# Editing a minibinder against HslV

The target was the bacterial ATP-dependent protease subunit HslV.

Target sequence: MTRHILEAETRRPSFRSTTVLAVKKDGRVALAGDGQVTFDDTIMKHGASKIRSLYRETVLVGFAGAAADAFSLLERLEEKLEMYKGNLTRSAVELAKDWRTDKVLRKLEAMLLAADMEHILIISGTGDVIEPDDPVAAIGSGGPYALAAAKALIAHSGLDAANIVLEAMKIAAGICIYTNEHITVHELSSKEEA

Starting minibinder: SREKKILKKLYKLAKKYLEIFKKGELSEEEIVDKIFEDIEELMEEFGIPLDDEDAYFEFLRYFLSFLLIYFDSKEARKLVRVLARRRMEVFRKR

Computed backbone of the complex, before any changes:
Amino acid sequence: MTRHILEAETRRPSFRSTTVLAVKKDGRVALAGDGQVTFDDTIMKHGASKIRSLYRETVLVGFAGAAADAFSLLERLEEKLEMYKGNLTRSAVELAKDWRTDKVLRKLEAMLLAADMEHILIISGTGDVIEPDDPVAAIGSGGPYALAAAKALIAHSGLDAANIVLEAMKIAAGICIYTNEHITVHELSSKEEA
Amino acid sequence: SREKKILKKLYKLAKKYLEIFKKGELSEEEIVDKIFEDIEELMEEFGIPLDDEDAYFEFLRYFLSFLLIYFDSKEARKLVRVLARRRMEVFRKR
Repeated sequence: MTRHILEAETRRPSFRSTTVLAVKKDGRVALAGDGQVTFDDTIMKHGASKIRSLYRETVLVGFAGAAADAFSLLERLEEKLEMYKGNLTRSAVELAKDWRTDKVLRKLEAMLLAADMEHILIISGTGDVIEPDDPVAAIGSGGPYALAAAKALIAHSGLDAANIVLEAMKIAAGICIYTNEHITVHELSSKEEA
Repeated sequence: SREKKILKKLYKLAKKYLEIFKKGELSEEEIVDKIFEDIEELMEEFGIPLDDEDAYFEFLRYFLSFLLIYFDSKEARKLVRVLARRRMEVFRKR
């Protein structure tokens, strides 16, 4: 018998945050996130913020999945960054190890996209830290669409990192029903500008 | 439905405790303890065992989500931080 037939209960509804994109180009790092938060199949918010600055504004992190769970993971990432003195790669690896092996952290339903001036990393509960070969990464339901658009814009446009993430996210919003056009863009620079 | 009743009660609890938190008359520890007590009472009201850790974790996820999504403010984000840390501590068993 299948699991669905024997299980009397359906999966409980949850709040989900959906799409984040990161691009590094010409010494600039930009992250963009959409504003949509979905509760089960209902849009609950259009202007949610999905990107945070960590470690004295030297690290940008976006999240997808359960927003409440992402806050727990962001706090732990900040603790790792303090412990490892801003080493994002080491901090991400240690977080991913804890996340995979800790029975409580394993219950968390989120993904993180973290970037500093050197690295763009995807951190998940599978224990993997992925650094893409290209300086572009995306997570969430609209992630594949945003990623594909960003790769094309990197290769064929003169846009800077901030405009690439903005335009790629607009394209993803036109395709992904869980991604809206309330897009916020955050940048890292050597002078720490908005 | 049963789920809608649970969510309505969690929404009301989130609103209640955010207002208590804003008043600043109770410590963070006291507020969080009361939140956990009320969530456990709610689980019992609906016949959900307290040792159903997945359900318990999910009730807290809903409570946190209401604070983050519906009642978003500086105070709500601060309460979310404190409560999310406590959620991790409560379910950490060795």

All structures and binding effects here were predictions from computer-built interfaces, and none was measured.

## 1. Arg85 to Ala

Changing binder Arg85 to Ala was predicted to be neutral. The arginine, on helix 4, had only grazed target Glu75 and Glu79, and alanine made no lasting contact, so those nearby charges apparently contributed little. The starting design remained the baseline.

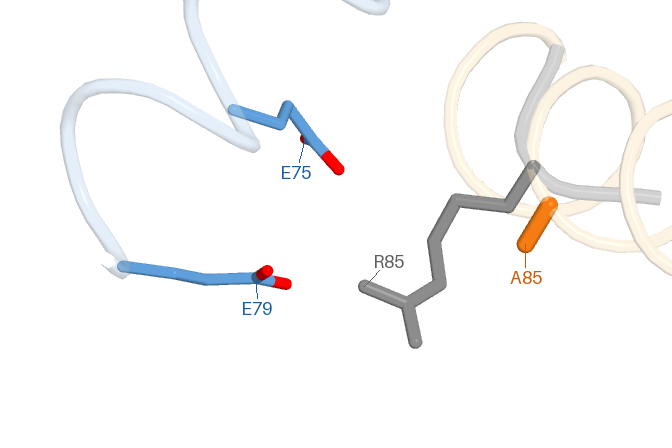
Arg85 to Ala near target Glu75 and Glu79, with the old side chain gray, the new one orange and target residues blue. Dashes in these pictures mark polar contacts in a single prediction; the discussion ignores those that don't recur across predictions.

## 2. Asp54 to Leu, Phe59 to Val, Arg81 to Glu, Arg87 to Gly

This design was far inferior by the score and was dropped. Binder Asp54 and Arg87 had formed salt bridges with target Lys107 and Asp69, respectively. Binder Arg81 had rested against target Glu75, while Phe59 had no steady partner on the target. The variant could not be placed reliably. Lost charge pairing was a plausible cause, but no edit was isolated.

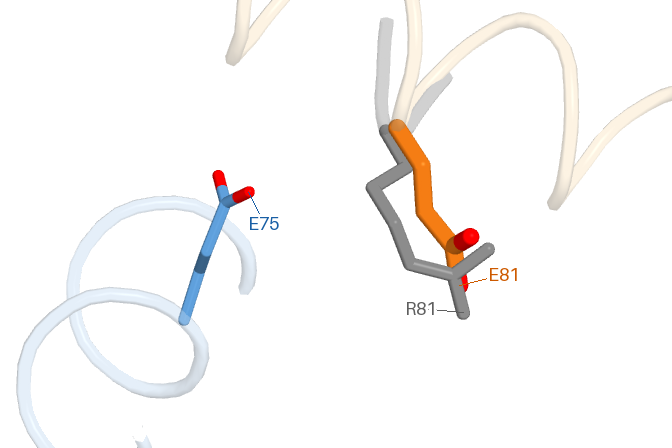
Arg81 to Glu beside target Glu75, with the variant laid onto the baseline's pose.

## 3. Met88 to Phe

The edit of binder Met88 to Phe was predicted to be neutral and was not kept. Methionine had touched target Val104 and Leu105 from helix 4, and the ring also reached Ser72 and Leu108. Covering more of this largely hydrophobic patch brought no evident advantage by itself.

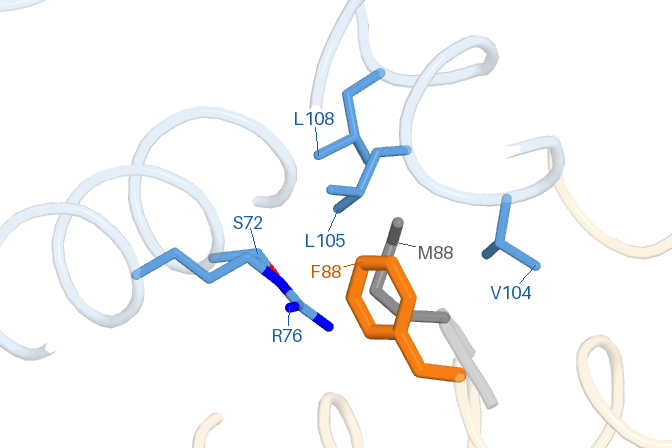
Met88 to Phe among target Ser72, Arg76, Val104, Leu105 and Leu108.

## 4. Arg61 to Asp, Phe66 to Ile, Arg85 to Leu, Met88 to Ile

Together, these edits were predicted to be deleterious, and the baseline stood. Binder Arg61, on helix 3, had paired with target Asp69 and hydrogen-bonded to the backbone of target Lys107. Binder Phe66 had met target Phe15, and the other edits altered the helix 4 positions already described. No dependable pose emerged. An aspartate facing target Asp69 might have been repelled, although the accompanying edits could also have mattered.

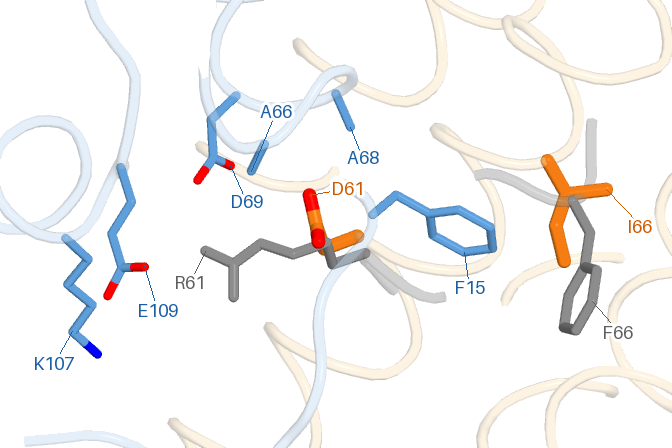
Arg61 to Asp and Phe66 to Ile with target Phe15, Ala66, Ala68, Asp69, Lys107 and Glu109.

## 5. Ser65 to Ile

Editing binder Ser65 to Ile gave a design inferior by the score, which was set aside. The serine, on helix 3, had lain against target Phe15, whereas the variant's placement was uncertain. A branched, nonpolar side chain may have fitted poorly in the space serine occupied.

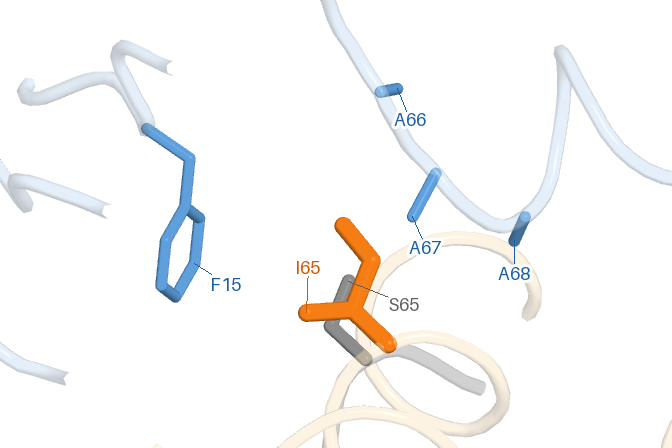
Ser65 to Ile near target Phe15, Ala66, Ala67 and Ala68.

## 6. Arg87 to Leu

Binder Arg87 to Leu was predicted to be strongly deleterious and was discarded. Leucine could not replace the salt bridge from helix 4 to target Asp69, and the complex was no longer modelled with confidence. This single edit suggested that the bridge was an anchor, consistent with design 2, which also lacked the arginine.

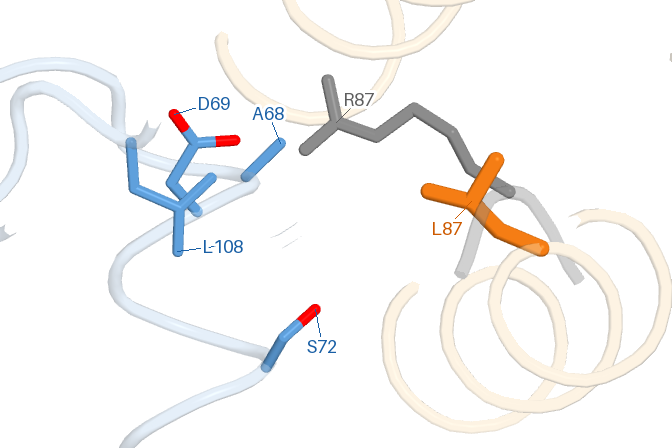
Arg87 to Leu with target Ala68, Asp69, Ser72 and Leu108.

## 7. Phe57 to Ile, Glu58 to Met, Arg85 to His, Arg92 to Ile

By the score, this combination was far inferior, leaving the baseline unchanged. Binder Phe57 had nestled against target Val104, Lys107 and Leu108, and binder Glu58 against target Arg12. Binder Arg92 had bridged to target Asp102 while lying near the like charge of target Arg76; binder Arg85 was peripheral. Losing the ring or the bridge might have hurt, but without a trustworthy pose the cause stayed unresolved.

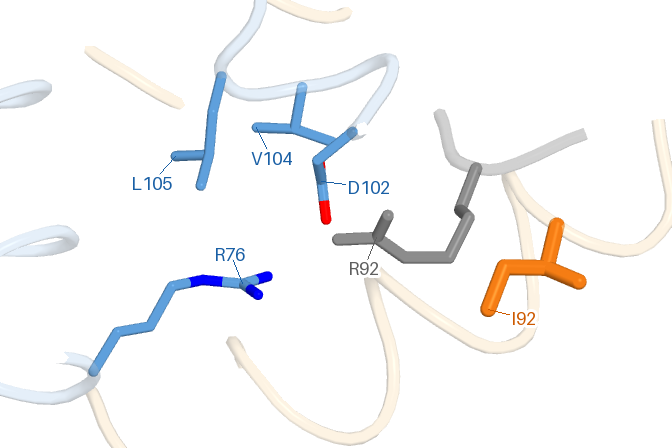
Arg92 to Ile near target Arg76, Asp102, Val104 and Leu105.

## 8. Asp54 to Arg, Ser65 to Asn, Arg81 to Phe, Arg85 to Pro

The net effect was predicted to be neutral, and none of these edits was carried forward. Binder Asn65 stayed against target Phe15 and added hydrogen bonds to the backbone of target Ala67 and Ala68. Binder Arg54 approached the like charge of target Arg12, while binder Glu53 took over the bridge to target Lys107. On helix 4, Phe81 only skimmed target Phe71 and Glu75, and Pro85 made no stable contact. Gains and losses may have cancelled.

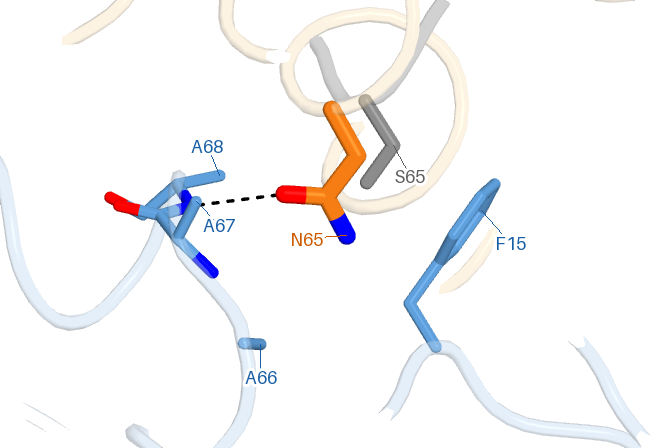
Ser65 to Asn beside target Phe15, Ala66, Ala67 and Ala68.

## 9. Phe66 to Val

Changing binder Phe66 to Val was predicted to be beneficial, and this design became the baseline. The ring on helix 3 had pressed against target Phe15, which valine scarcely reached. Elsewhere, binder Glu3, Leu7 and Arg61 gained contacts with target Phe39, Phe15 and Ala66, respectively. The smaller side chain may have let helix 1 settle against the target's aromatic residues.

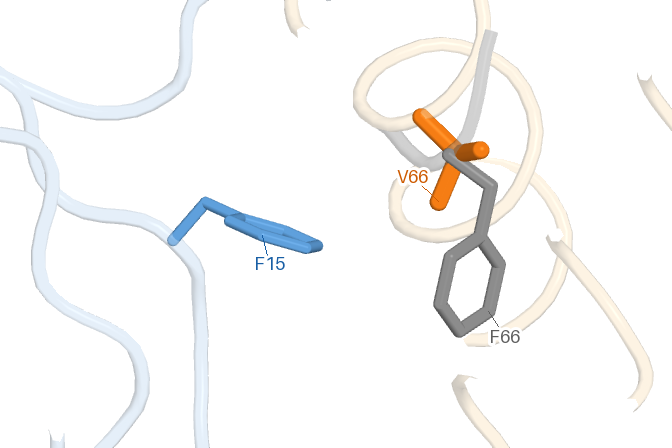
Phe66 to Val next to target Phe15.

## 10. Ser65 to Lys

Binder Ser65 to Lys was far inferior to the new baseline by the score and was not retained. Lysine still met target Phe15, but the binder shifted. Despite new contacts, including a salt bridge from binder Asp72 to target Lys45, the recent helix 1 gains vanished and binder Phe57 left target Val104. As with isoleucine, the site seemed to accommodate bulk poorly.

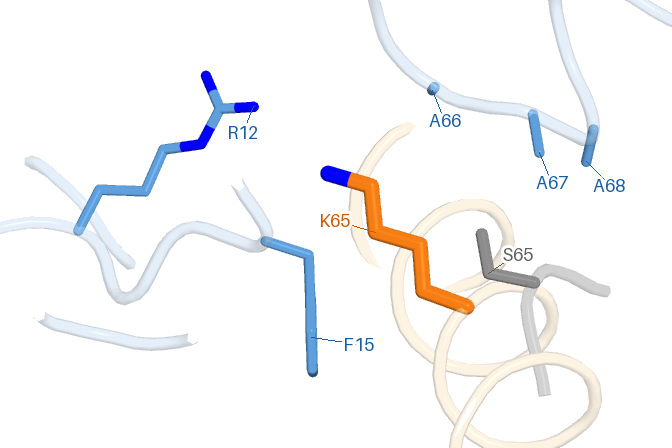
Ser65 to Lys among target Arg12, Phe15, Ala66, Ala67 and Ala68.

## 11. Tyr70 to Phe

Superior by the score, binder Tyr70 to Phe joined Val66 in the baseline. The tyrosine, on helix 3, had leaned on target Met44 and hydrogen-bonded to its backbone. Phenylalanine kept only the packing, so the contacts did not explain the gain. Possibly the bond had not repaid the cost of stripping water from the hydroxyl.

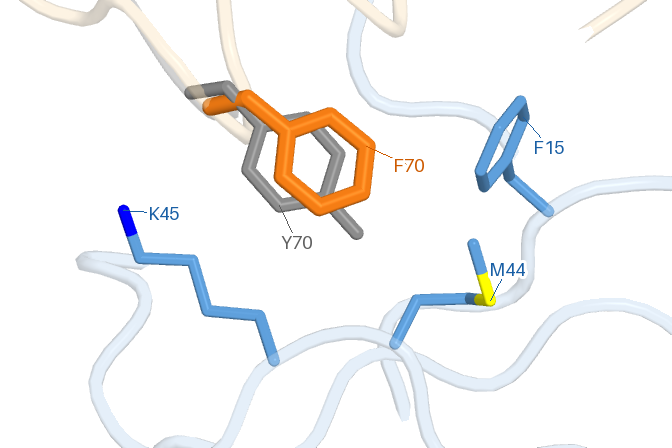
Tyr70 to Phe with target Phe15, Met44 and Lys45.

## 12. Leu7 to Phe, Leu64 to Phe, Ala84 to His, Arg85 to Asn

This set was predicted to be strongly deleterious and was dropped. Binder residue 7 kept target Phe15 but exchanged Phe39 for Met44. Binder Phe64 stayed on target Ala68, binder His84 turned a faint contact with target Ser72 into a hydrogen bond, and binder Asn85 had no steady partner. Meanwhile, binder Lys4 lost its hydrogen bond to target Thr42, and binder Glu58 lost touch with target Arg12. The added rings may have disturbed the fit, though no single edit could be blamed.

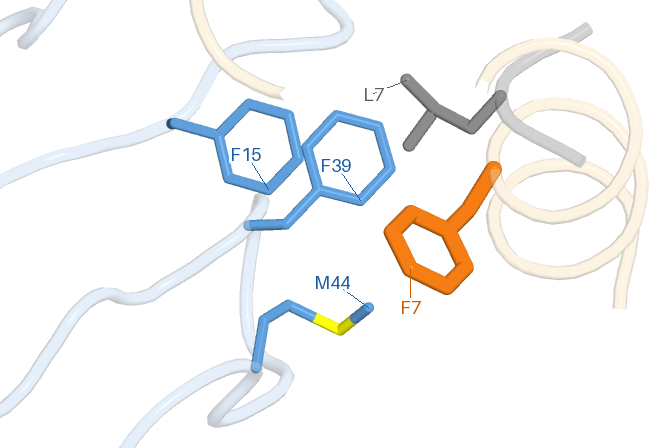
Leu7 to Phe near target Phe15, Phe39 and Met44.

## 13. Glu58 to Asn, Ile69 to Asp, Met88 to Phe, Arg92 to Tyr

These edits were predicted to be strongly beneficial, and all entered the baseline. On helix 3, Asn58 hydrogen-bonded to target Arg12, which glutamate had simply touched. Binder Asp69 lay against target Val37, where isoleucine had met target Phe15 and Lys45, and its backbone kept a hydrogen bond to that lysine.

On helix 4, Phe88 again extended to target Ser72 and Leu108. Binder Tyr92 replaced the salt bridge to target Asp102 with a hydrogen bond, rested on target Asp102 and Val104, and bonded through its backbone to target Lys103. It also removed a positive charge near target Arg76, perhaps easing repulsion. Since Phe88 alone had been neutral earlier, the gain probably required other edits in the set.

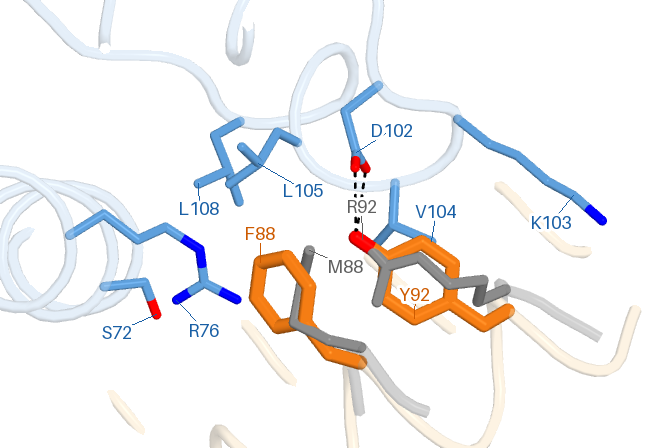
Met88 to Phe and Arg92 to Tyr with target Ser72, Arg76, Asp102, Lys103, Val104, Leu105 and Leu108.

## 14. Leu64 to Tyr

With binder Leu64 to Tyr, the design was far inferior by the score, so leucine stayed. It had sat against target Ala68 from helix 3, and the variant yielded no reliable placement. Packing against alanine brought the target's helix close, probably leaving little room for a ring. Design 12, with phenylalanine here, fitted that reading.

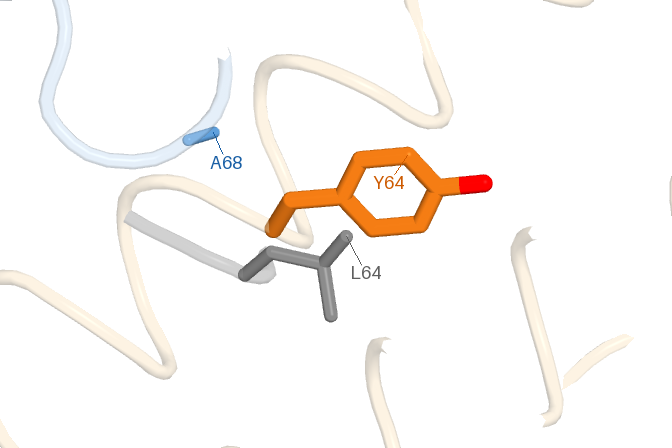
Leu64 to Tyr beside target Ala68.

## 15. Asp69 to Tyr

Editing the binder's Asp69 to Tyr was predicted to be deleterious, and the baseline held. Tyrosine preserved the contacts with target Val37 and Lys45, reached target Phe15, Ala48 and Ala67, and hydrogen-bonded to the backbone of target Gly65 and Ala67. These richer contacts did not account for the decline.

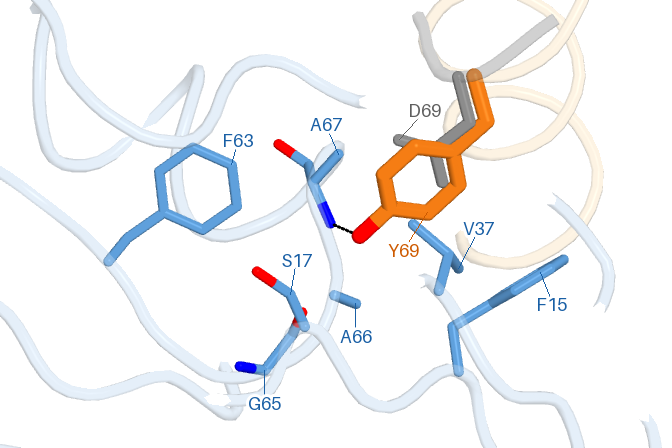
Binder Asp69 to Tyr among target Phe15, Ser17, Val37, Phe63, Gly65, Ala66 and Ala67.

## 16. Arg81 to Tyr

Binder Arg81 to Tyr came out inferior by the score and was not adopted. Both side chains reached from helix 4 to target Phe71 and Glu75, but only arginine formed a salt bridge with the glutamate. Losing it was a likely cause. Phenylalanine had been tolerated here in design 8, but amid other edits and against a baseline without that bridge.

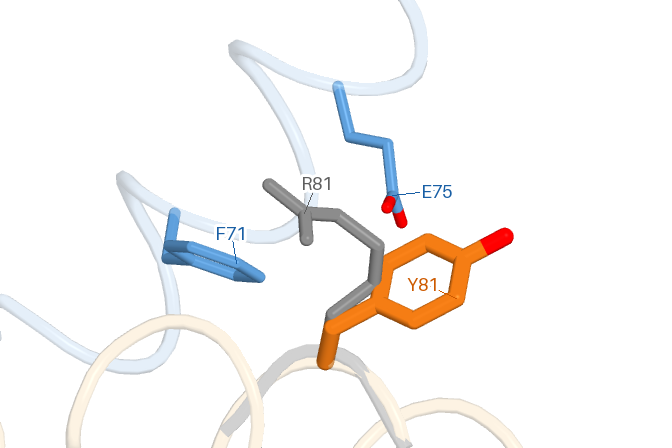
Arg81 to Tyr with target Phe71 and Glu75.

## The final design and what the predictions favored

Design 13 was the best overall, far superior to the start by the score, with a confidently modelled interface. It carried Glu58 to Asn, Phe66 to Val, Ile69 to Asp, Tyr70 to Phe, Met88 to Phe and Arg92 to Tyr.

Final sequence: SREKKILKKLYKLAKKYLEIFKKGELSEEEIVDKIFEDIEELMEEFGIPLDDEDAYFNFLRYFLSVLLDFFDSKEARKLVRVLARRRFEVFYKR

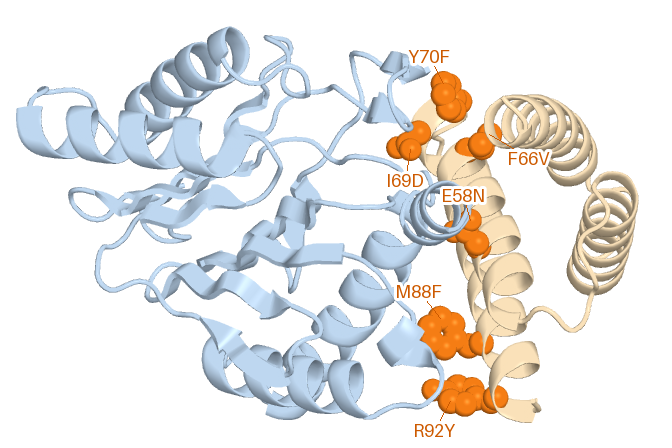
The whole final complex, with the target pale blue, the binder pale orange and side chains that differ from the start as orange spheres.

The predictions favored an interface carried by binder helices 3 and 4, supported by Glu3, Lys4 and Leu7 on helix 1. Arginines suited the target's acidic residues: binder Arg61 and Arg87 at target Asp69, and binder Arg81 at target Glu75. The evidence was strongest for Arg87. Binder Phe57, Phe88, Phe91 and Tyr92 covered the hydrophobic patch around target Val104, while binder Asn58 offered target Arg12 a polar partner. Asn58, Asp69, Phe88 and Tyr92 in the binder were favored only as a group.

Near target Phe15 and Ala68, the predictions preferred modest size in the binder: leucine at 64, a small polar residue at 65 and valine at 66. Against target Met44, they preferred phenylalanine to tyrosine at binder position 70, whereas position 85 seemed to matter little. They disfavored removing the bridging arginines, placing rings at 64, putting isoleucine or lysine at 65, and using tyrosine at binder position 69, even though it touched more of the target.